Mutational analysis of a nanobody designed against a bacterial thioesterase

The target is a thioesterase from Pseudomonadota, possibly a single domain of the enzyme. The site lies on its β-strands and neighbouring loops.

Target sequence: MARIRLALPAQSLFQLTLPIRIQDINYGGHLSNSAILGLAHEARIAFLAQHGWQELNIEGCGIIMADAAIQFRAEAFHGEMLNISVGLMDAFEYGCDMFYRMVRESDAKEIALVKTALVFFDYGSRSKVAMPAAFASLIPG

Starting nanobody: DVQLVESGGGLVQPGGSLRLSCAASESLSGISLIAWYRQGPGEQRELVAVISRKGKAEYADSVKGRFTISRDNAKNMVYLLMSNLRPEDTAVYYCNRLYGEPWGQGTQVTVSS

This is the structural model for those sequences.
Amino acid sequence: MARIRLALPAQSLFQLTLPIRIQDINYGGHLSNSAILGLAHEARIAFLAQHGWQELNIEGCGIIMADAAIQFRAEAFHGEMLNISVGLMDAFEYGCDMFYRMVRESDAKEIALVKTALVFFDYGSRSKVAMPAAFASLIPG
Amino acid sequence: DVQLVESGGGLVQPGGSLRLSCAASESLSGISLIAWYRQGPGEQRELVAVISRKGKAEYADSVKGRFTISRDNAKNMVYLLMSNLRPEDTAVYYCNRLYGEPWGQGTQVTVSS
């Protein structure tokens, strides 16, 4: 069985630091798998806000998440601080991948790698639309 | 805005050692994660080592056991001690915030007999 392996670019476009909150902890006492996607979502929102964008309004259209992949590297615990670096890759006509690296600030341990496929979408017509030029200009390559 | 300037590169024989320095223009203690990267000829820039504010470090597999990253927050310095150098360690070495921008000029390390 093949394991998920994420080959992510070295460059990032945005970083933020978020605490691991008690609501992010599963019954086993560590950062839950679903909370990792929640942290990635917070980072995505912050990245978009830096550009004056919202998930429902990026140059007049929104985005939806078409798929997600997570590579779990280490456990993390309540009260720890995660540096989350955000970048873009693999552009196509209707979207791209957004990637996230999560590193614990106390010891530099890599906690998780995440990639989400984003597709630009018009909620009025309920159809995918071309990626806005202003967004596309941020994607390396 | 903290600027990071690399120095200490040079020509060294295989098996040799070299210490790179990274000087911060302002207080280094405000930067939680600092890293050394390298870029060989025709290659992509790769992460070599990262160090936390408290001195905990992580290394790329290719350099584990040979390289040591350290930081002196009081002196606003980060170092990379490279030992048992190999020709494949030849690269321009960069110091930066982990995954940060912009990049400095770097310092050239050449391992050649």

Numbering runs sequentially along each chain and follows no antibody scheme. Mutated residues belong to the binder, and the partners they touch belong to the target. Initially, the binder's CDR1 loop lies against Asn83, Val103, Glu105 and Ala108, CDR2 meets the loop from Ser106 to Lys109, and CDR3 reaches Ser12, Gln15, Ser85, Arg101 and Val103. Each variant is built on, and compared with, the best design so far, called the reference. All structures and outcomes here are computed predictions rather than measurements.

1. The first variant changes leucine 33 to histidine and tyrosine 99 to glutamine. Leu33 rests against Asn83, Val103, Glu105 and Ala108. Tyr99 covers Ser85 and Arg101, hydrogen-bonding to Arg101 and, through its backbone, to Ser12 and Gln15. When the pair is modelled, the complex is destabilized. The binder adopts another pose, with His33 against Leu6 and Lys115, and Gln99 at Ile70. Lost nonpolar surface may be responsible, although the two effects cannot be separated.

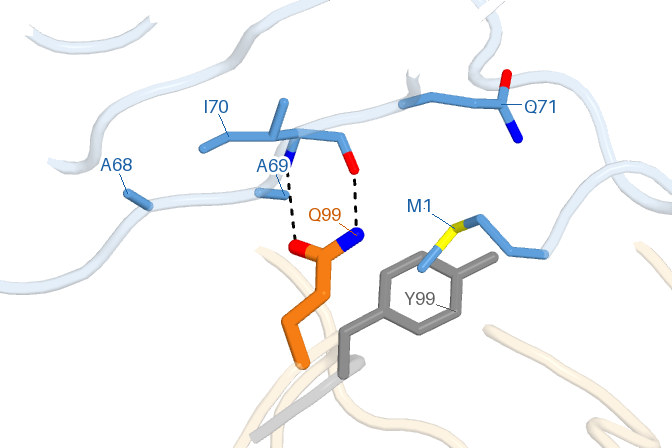
Tyrosine 99 (gray) to glutamine (orange) near target Ala69, Ile70 and Gln71 (blue), with the earlier binder overlaid on the variant's pose. Throughout, dashed lines are the polar contacts of just the one model drawn; the text follows the consensus of the predictions, so the two can differ.

2. The mutation under evaluation is glutamate 101 to glycine, at a residue that only grazes Gln11 and Ser12. The result is a looser predicted binder than the reference. Gly101 is equally peripheral, but binder Glu58 loses its packing against Ala108 and Lys109, and binder Tyr99 exchanges its Gln15 hydrogen bond for a backbone-to-backbone one with Ser12. Glycine's flexibility may let CDR3 shift.

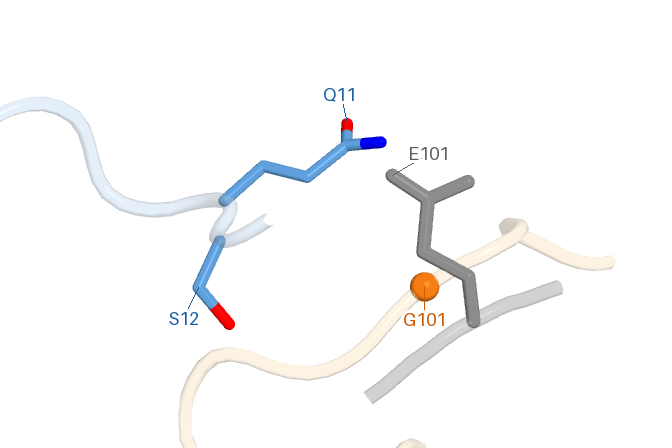
Glutamate 101 to glycine, beside target Gln11 and Ser12.

3. Tyrosine 99 to asparagine replaces the ring lying over Ser85 and Arg101. Put simply, this binder is expected to hold the target less tightly. No reliable pose emerges, plausibly because the short amide cannot span the surface that the ring covers.

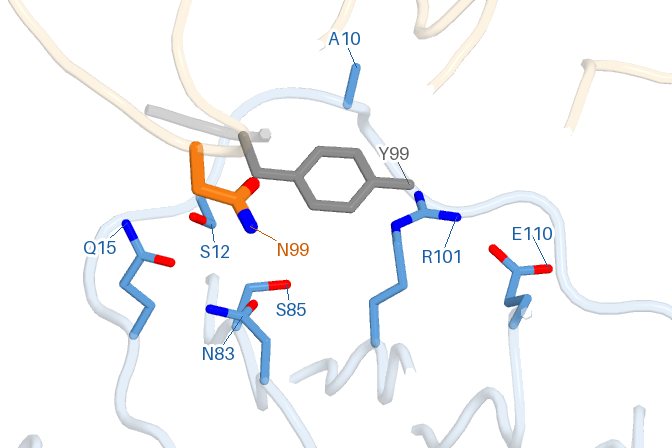
Tyrosine 99 to asparagine, with target Ser12, Gln15, Ser85 and Arg101.

4. Serine 32 to alanine accompanies glycine 100 to serine. Ser32 touches and hydrogen-bonds to Glu105, while Gly100 scarcely reaches Gln15. Owing to these mutations, the modelled complex strengthens, and the variant becomes the reference. Ala32 still touches Glu105 without the hydrogen bond, and Ser100 forms one with Gln15. The new bond may outweigh the old, but neither mutation is tested alone.

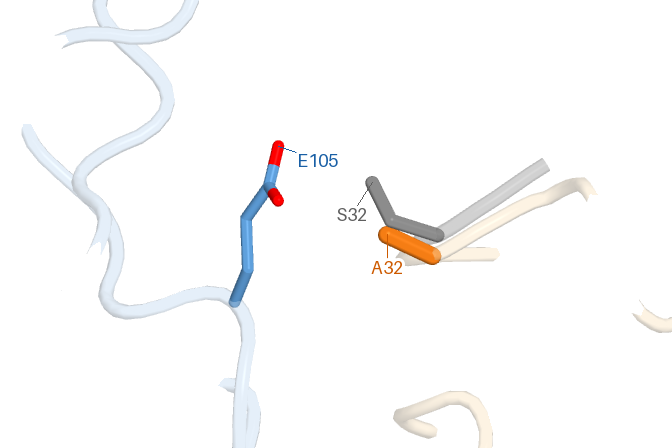
Serine 32 to alanine, beside target Glu105.

5. Leucine 33 to tyrosine is paired with valine 50 to phenylalanine. Both original residues touch Ala108, and Leu33 also meets Val103 and Glu105. The calculation suggests far poorer binding. The binder cannot be placed with confidence, perhaps because two aromatic rings crowd the space around Ala108.

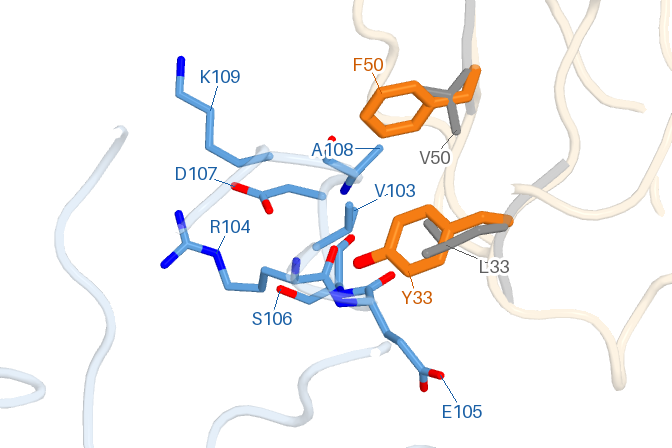
Leucine 33 to tyrosine and valine 50 to phenylalanine, overlaid on the reference pose beside target Val103 through Lys109.

6. Leucine 33 to aspartate comes with glutamate 101 to threonine, altering the contact with Val103, Glu105 and Ala108 and the marginal one with Gln11 and Ser12. In short, the prediction is much worse binding. No dependable pose is found. A carboxylate between nonpolar Val103 and acidic Glu105 is a plausible cause, though this variant does not isolate it.

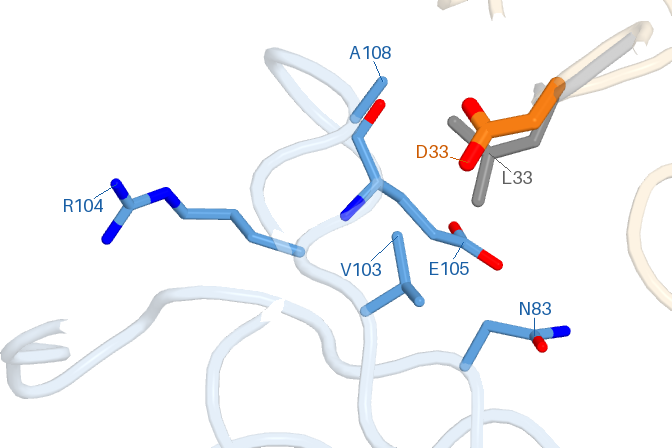
Leucine 33 to aspartate, overlaid on the reference pose near target Val103, Glu105 and Ala108.

7. Glutamate 58 to proline replaces a side chain that lies along Ala108 and Lys109 and forms a salt bridge with the lysine. When this mutation is modelled, the complex loses stability. Pro58 retains only Ala108. Its compact ring probably cannot reach Lys109, and it may also strain the binder's backbone.

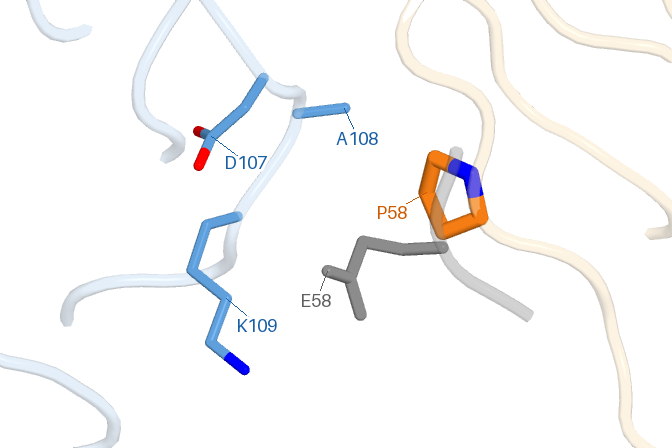
Glutamate 58 to proline, with target Asp107, Ala108 and Lys109.

8. Under evaluation next are serine 52 to aspartate and leucine 98 to glutamine. Ser52 hydrogen-bonds to the Ser106 backbone and touches Asp107, while Leu98 rests on Val103 and bonds through its backbone to Gln15. The resulting binder is predicted to be far looser than the reference. Its placement is uncertain, and repulsion from Asp107, lost hydrophobic contact with Val103, or both could be responsible.

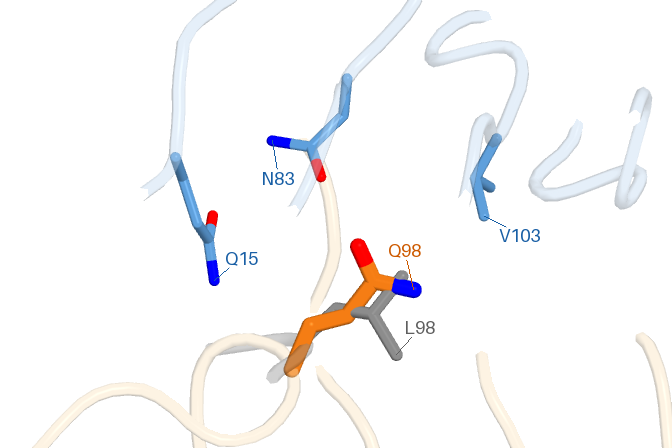
Leucine 98 to glutamine, overlaid on the reference pose near target Gln15, Asn83 and Val103.

9. Glutamate 58 to glutamine neutralizes the residue that touches Ala108 and pairs with Lys109. Put simply, the binder is expected to hold the target more tightly, and it becomes the reference. Gln58 gives up the salt bridge but stays against both residues and hydrogen-bonds to the Asp107 backbone. An amide can donate a hydrogen bond where a carboxylate cannot, which may matter more here than charge pairing.

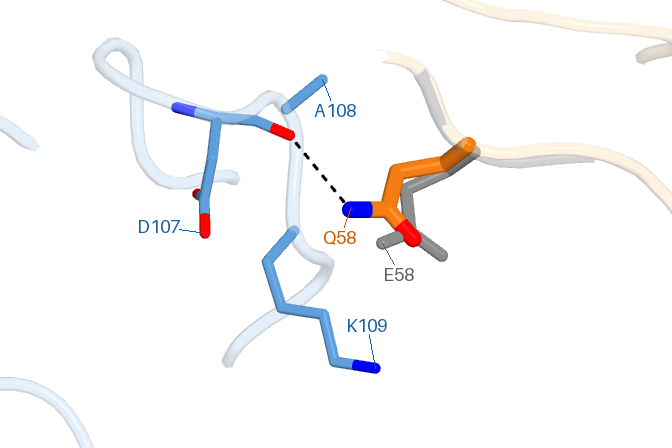
Glutamate 58 to glutamine, with target Asp107, Ala108 and Lys109.

10. Leucine 33 to glycine is combined with lysine 56 to arginine. Leu33 contacts Asn83, Val103, Glu105 and Ala108, and Lys56 leans on Asp107. Owing to the pair, the computed complex weakens greatly, leaving no credible pose. Because arginine preserves the charge, removal of the leucine side chain seems the likelier cause, though this is unproven.

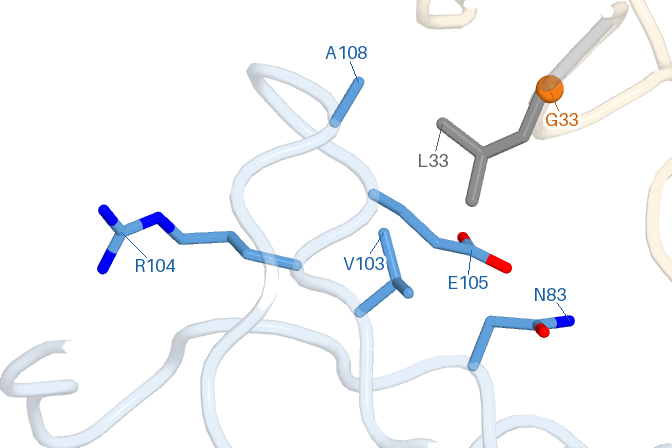
Leucine 33 to glycine, overlaid on the reference pose near target Asn83, Val103, Glu105 and Ala108.

11. Tyrosine 99 to leucine substitutes an aliphatic group for the ring that covers Ser85 and Arg101 and hydrogen-bonds to the latter. Modelling suggests far poorer binding. Leu99 touches Ala10, Ser85 and Arg101 and keeps a backbone bond to Ser12, but loses the backbone-to-backbone pairing there and the Arg101 hydrogen bond. Binder Tyr37 gains contact with Ala10, while binder Glu101 leaves Gln11. Hydrophobic contact alone appears insufficient at this position.

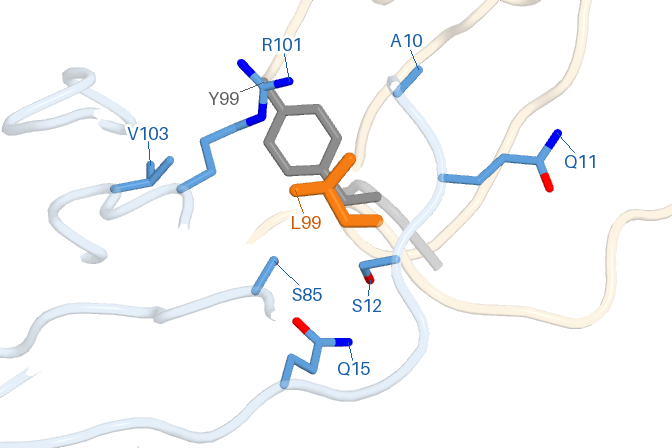
Tyrosine 99 to leucine, with target Ala10, Ser12, Ser85 and Arg101.

12. Valine 50 to proline and glutamate 101 to threonine alter residues resting on Ala108 and Gln11, respectively. In short, the prediction is better binding, and both mutations enter the reference. Each new residue keeps the same partner, so the contacts neither explain the gain nor assign it. The tolerance of Thr101 here does point toward Asp33 as the difficulty in variant 6.

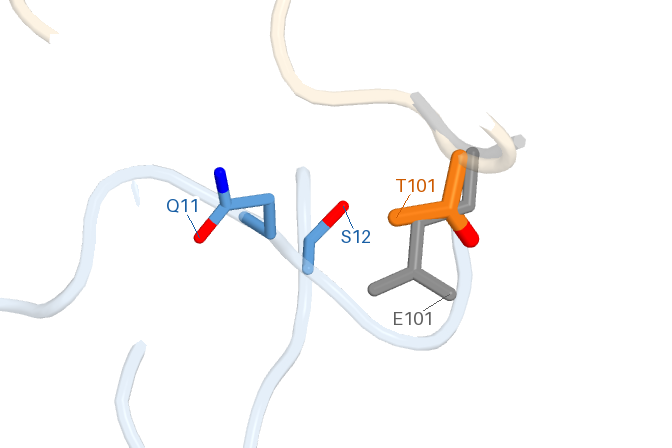
Glutamate 101 to threonine, beside target Gln11 and Ser12.

13. Alanine 32 to proline accompanies leucine 98 to tyrosine. Ala32 touches Glu105, and Leu98 meets Val103 and Gln15. When the pair is modelled, the complex is strongly destabilized. Both positions keep their partners, but binder Tyr99 moves from Ser85 toward Ala10, binder Ser100 loses its Gln15 hydrogen bond, and binder Trp103 gains one with Gln11. The bulkier Tyr98 may displace CDR3, although proline could also distort CDR1.

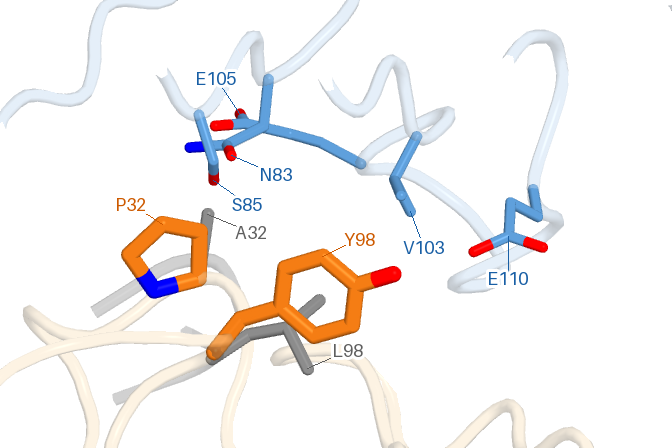
Leucine 98 to tyrosine and alanine 32 to proline, with target Ser85, Val103 and Glu105.

14. Here the mutations evaluated are leucine 33 to proline and serine 52 to aspartate. Leu33 occupies the patch around Val103, and Ser52 lies against Ser106 and Asp107, bonding to the former's backbone. The result is a much looser predicted binder than the reference. No trustworthy pose is obtained. Proline may fill the patch poorly, and aspartate may be repelled by Asp107.

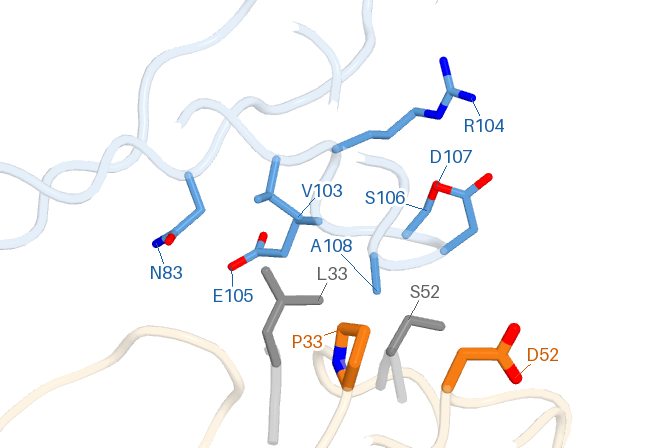
Leucine 33 to proline and serine 52 to aspartate, overlaid on the reference pose near target Asn83 and Val103 through Ala108.

15. Tyrosine 99 to lysine changes the residue engaging Ser12, Ser85 and Arg101. Put simply, the binder is expected to hold the target far less tightly. Lys99 touches only Gln15. Binder Leu98 and Ser100 lose their bonds to Gln15 and binder Thr101 leaves Gln11, although binder Tyr37 reaches Ala10. Loss of the ring is probably compounded by placing a positive charge near target Arg101.

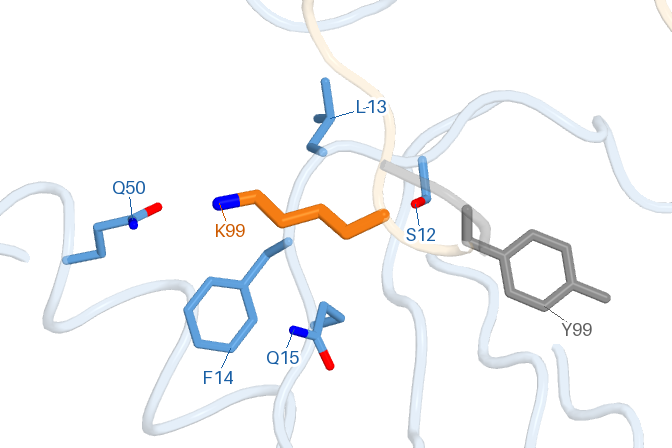
Tyrosine 99 to lysine near target Ser12 through Gln15, with the earlier binder overlaid on the variant's pose.

16. Tyrosine 99 to leucine returns, now alongside binder Pro50 and Thr101, with the tyrosine again engaging Ser12, Ser85 and Arg101. Owing to this mutation, the modelled complex weakens sharply. Leu99 stays against Ser85 and Arg101 but lacks the Arg101 hydrogen bond and the backbone-to-backbone pairing with Ser12. Binder Ser100 loses its Gln15 bond, and binder Tyr37 meets Ala10. The repetition suggests that tyrosine's shape and hydrogen bonding matter in both backgrounds.

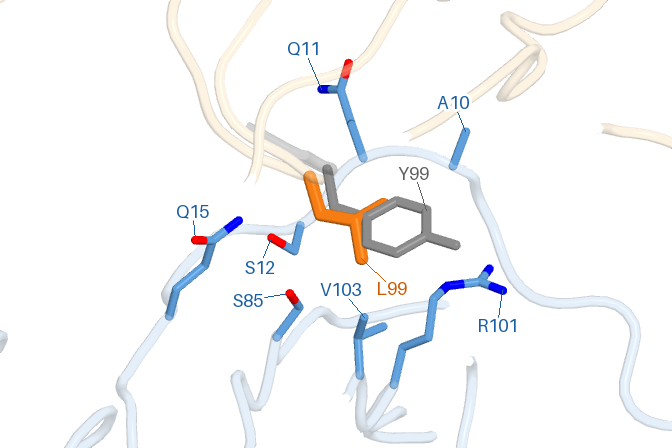
Tyrosine 99 to leucine, with target Ser12, Gln15, Ser85 and Arg101.

17. Serine 52 to proline is paired with tyrosine 99 to asparagine. The serine contacts Ser106 and Asp107, and the tyrosine Ser12, Ser85 and Arg101. In short, the prediction is much worse binding. The binder finds no well-defined position, plausibly because hydrogen-bonding hydroxyls are removed from two separate parts of the interface, together with the aromatic ring.

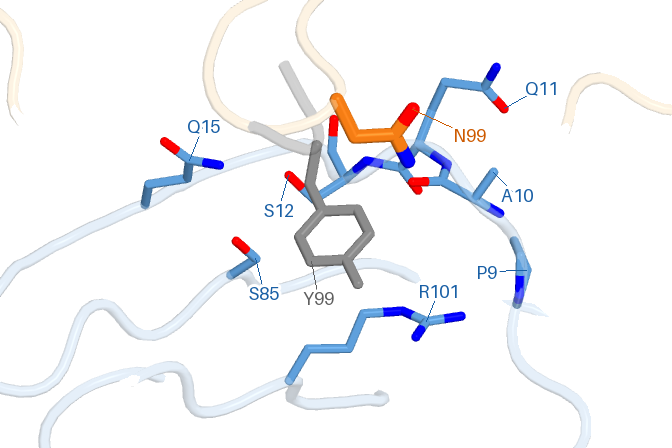
Tyrosine 99 to asparagine, overlaid on the reference pose near target Ser12, Ser85 and Arg101.

The best design overall is variant 12, which differs from the start by Ala32, Pro50, Gln58, Ser100 and Thr101. It is predicted to bind far better than the starting nanobody, and its interface is modelled with moderate confidence.

Final nanobody: DVQLVESGGGLVQPGGSLRLSCAASESLSGIALIAWYRQGPGEQRELVAPISRKGKAQYADSVKGRFTISRDNAKNMVYLLMSNLRPEDTAVYYCNRLYSTPWGQGTQVTVSS

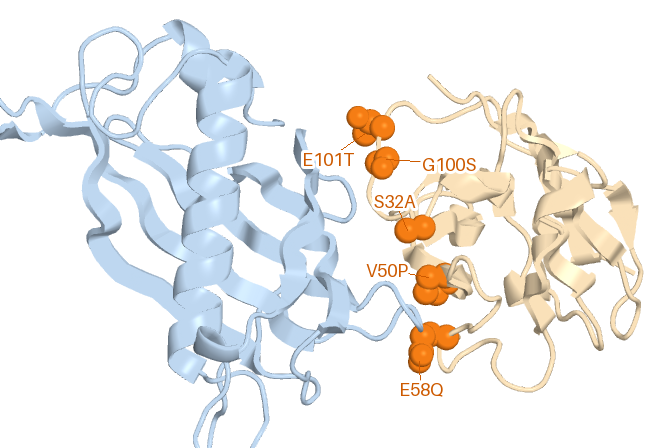
The final complex, with the target pale blue, the binder pale orange and the side chains that differ from the start as orange spheres.

The predictions favor an interface carried by binder Tyr99 and, probably, Leu33. Tyrosine supplies a ring over target Ser85 and Arg101 and a hydrogen bond to the arginine, and neither asparagine, leucine nor lysine replaces it. Position 33 appears to need a medium-sized aliphatic side chain against target Val103 and Ala108, although it is only ever mutated alongside another position. The same caution applies to keeping Leu98 on target Val103 and the small, neutral Ser52 at target Ser106.

Around this core, the predictions favor uncharged residues in the binder: glutamine at 58 to bond with the target's Asp107 backbone, Ala32 together with a Ser100 that reaches target Gln15, and Pro50 together with Thr101. They disfavor proline at 58 and glycine at 101, as well as combinations that put aspartate near target Glu105 or Asp107, remove the leucine at 33, or introduce aromatic bulk at binder positions 33, 50 or 98.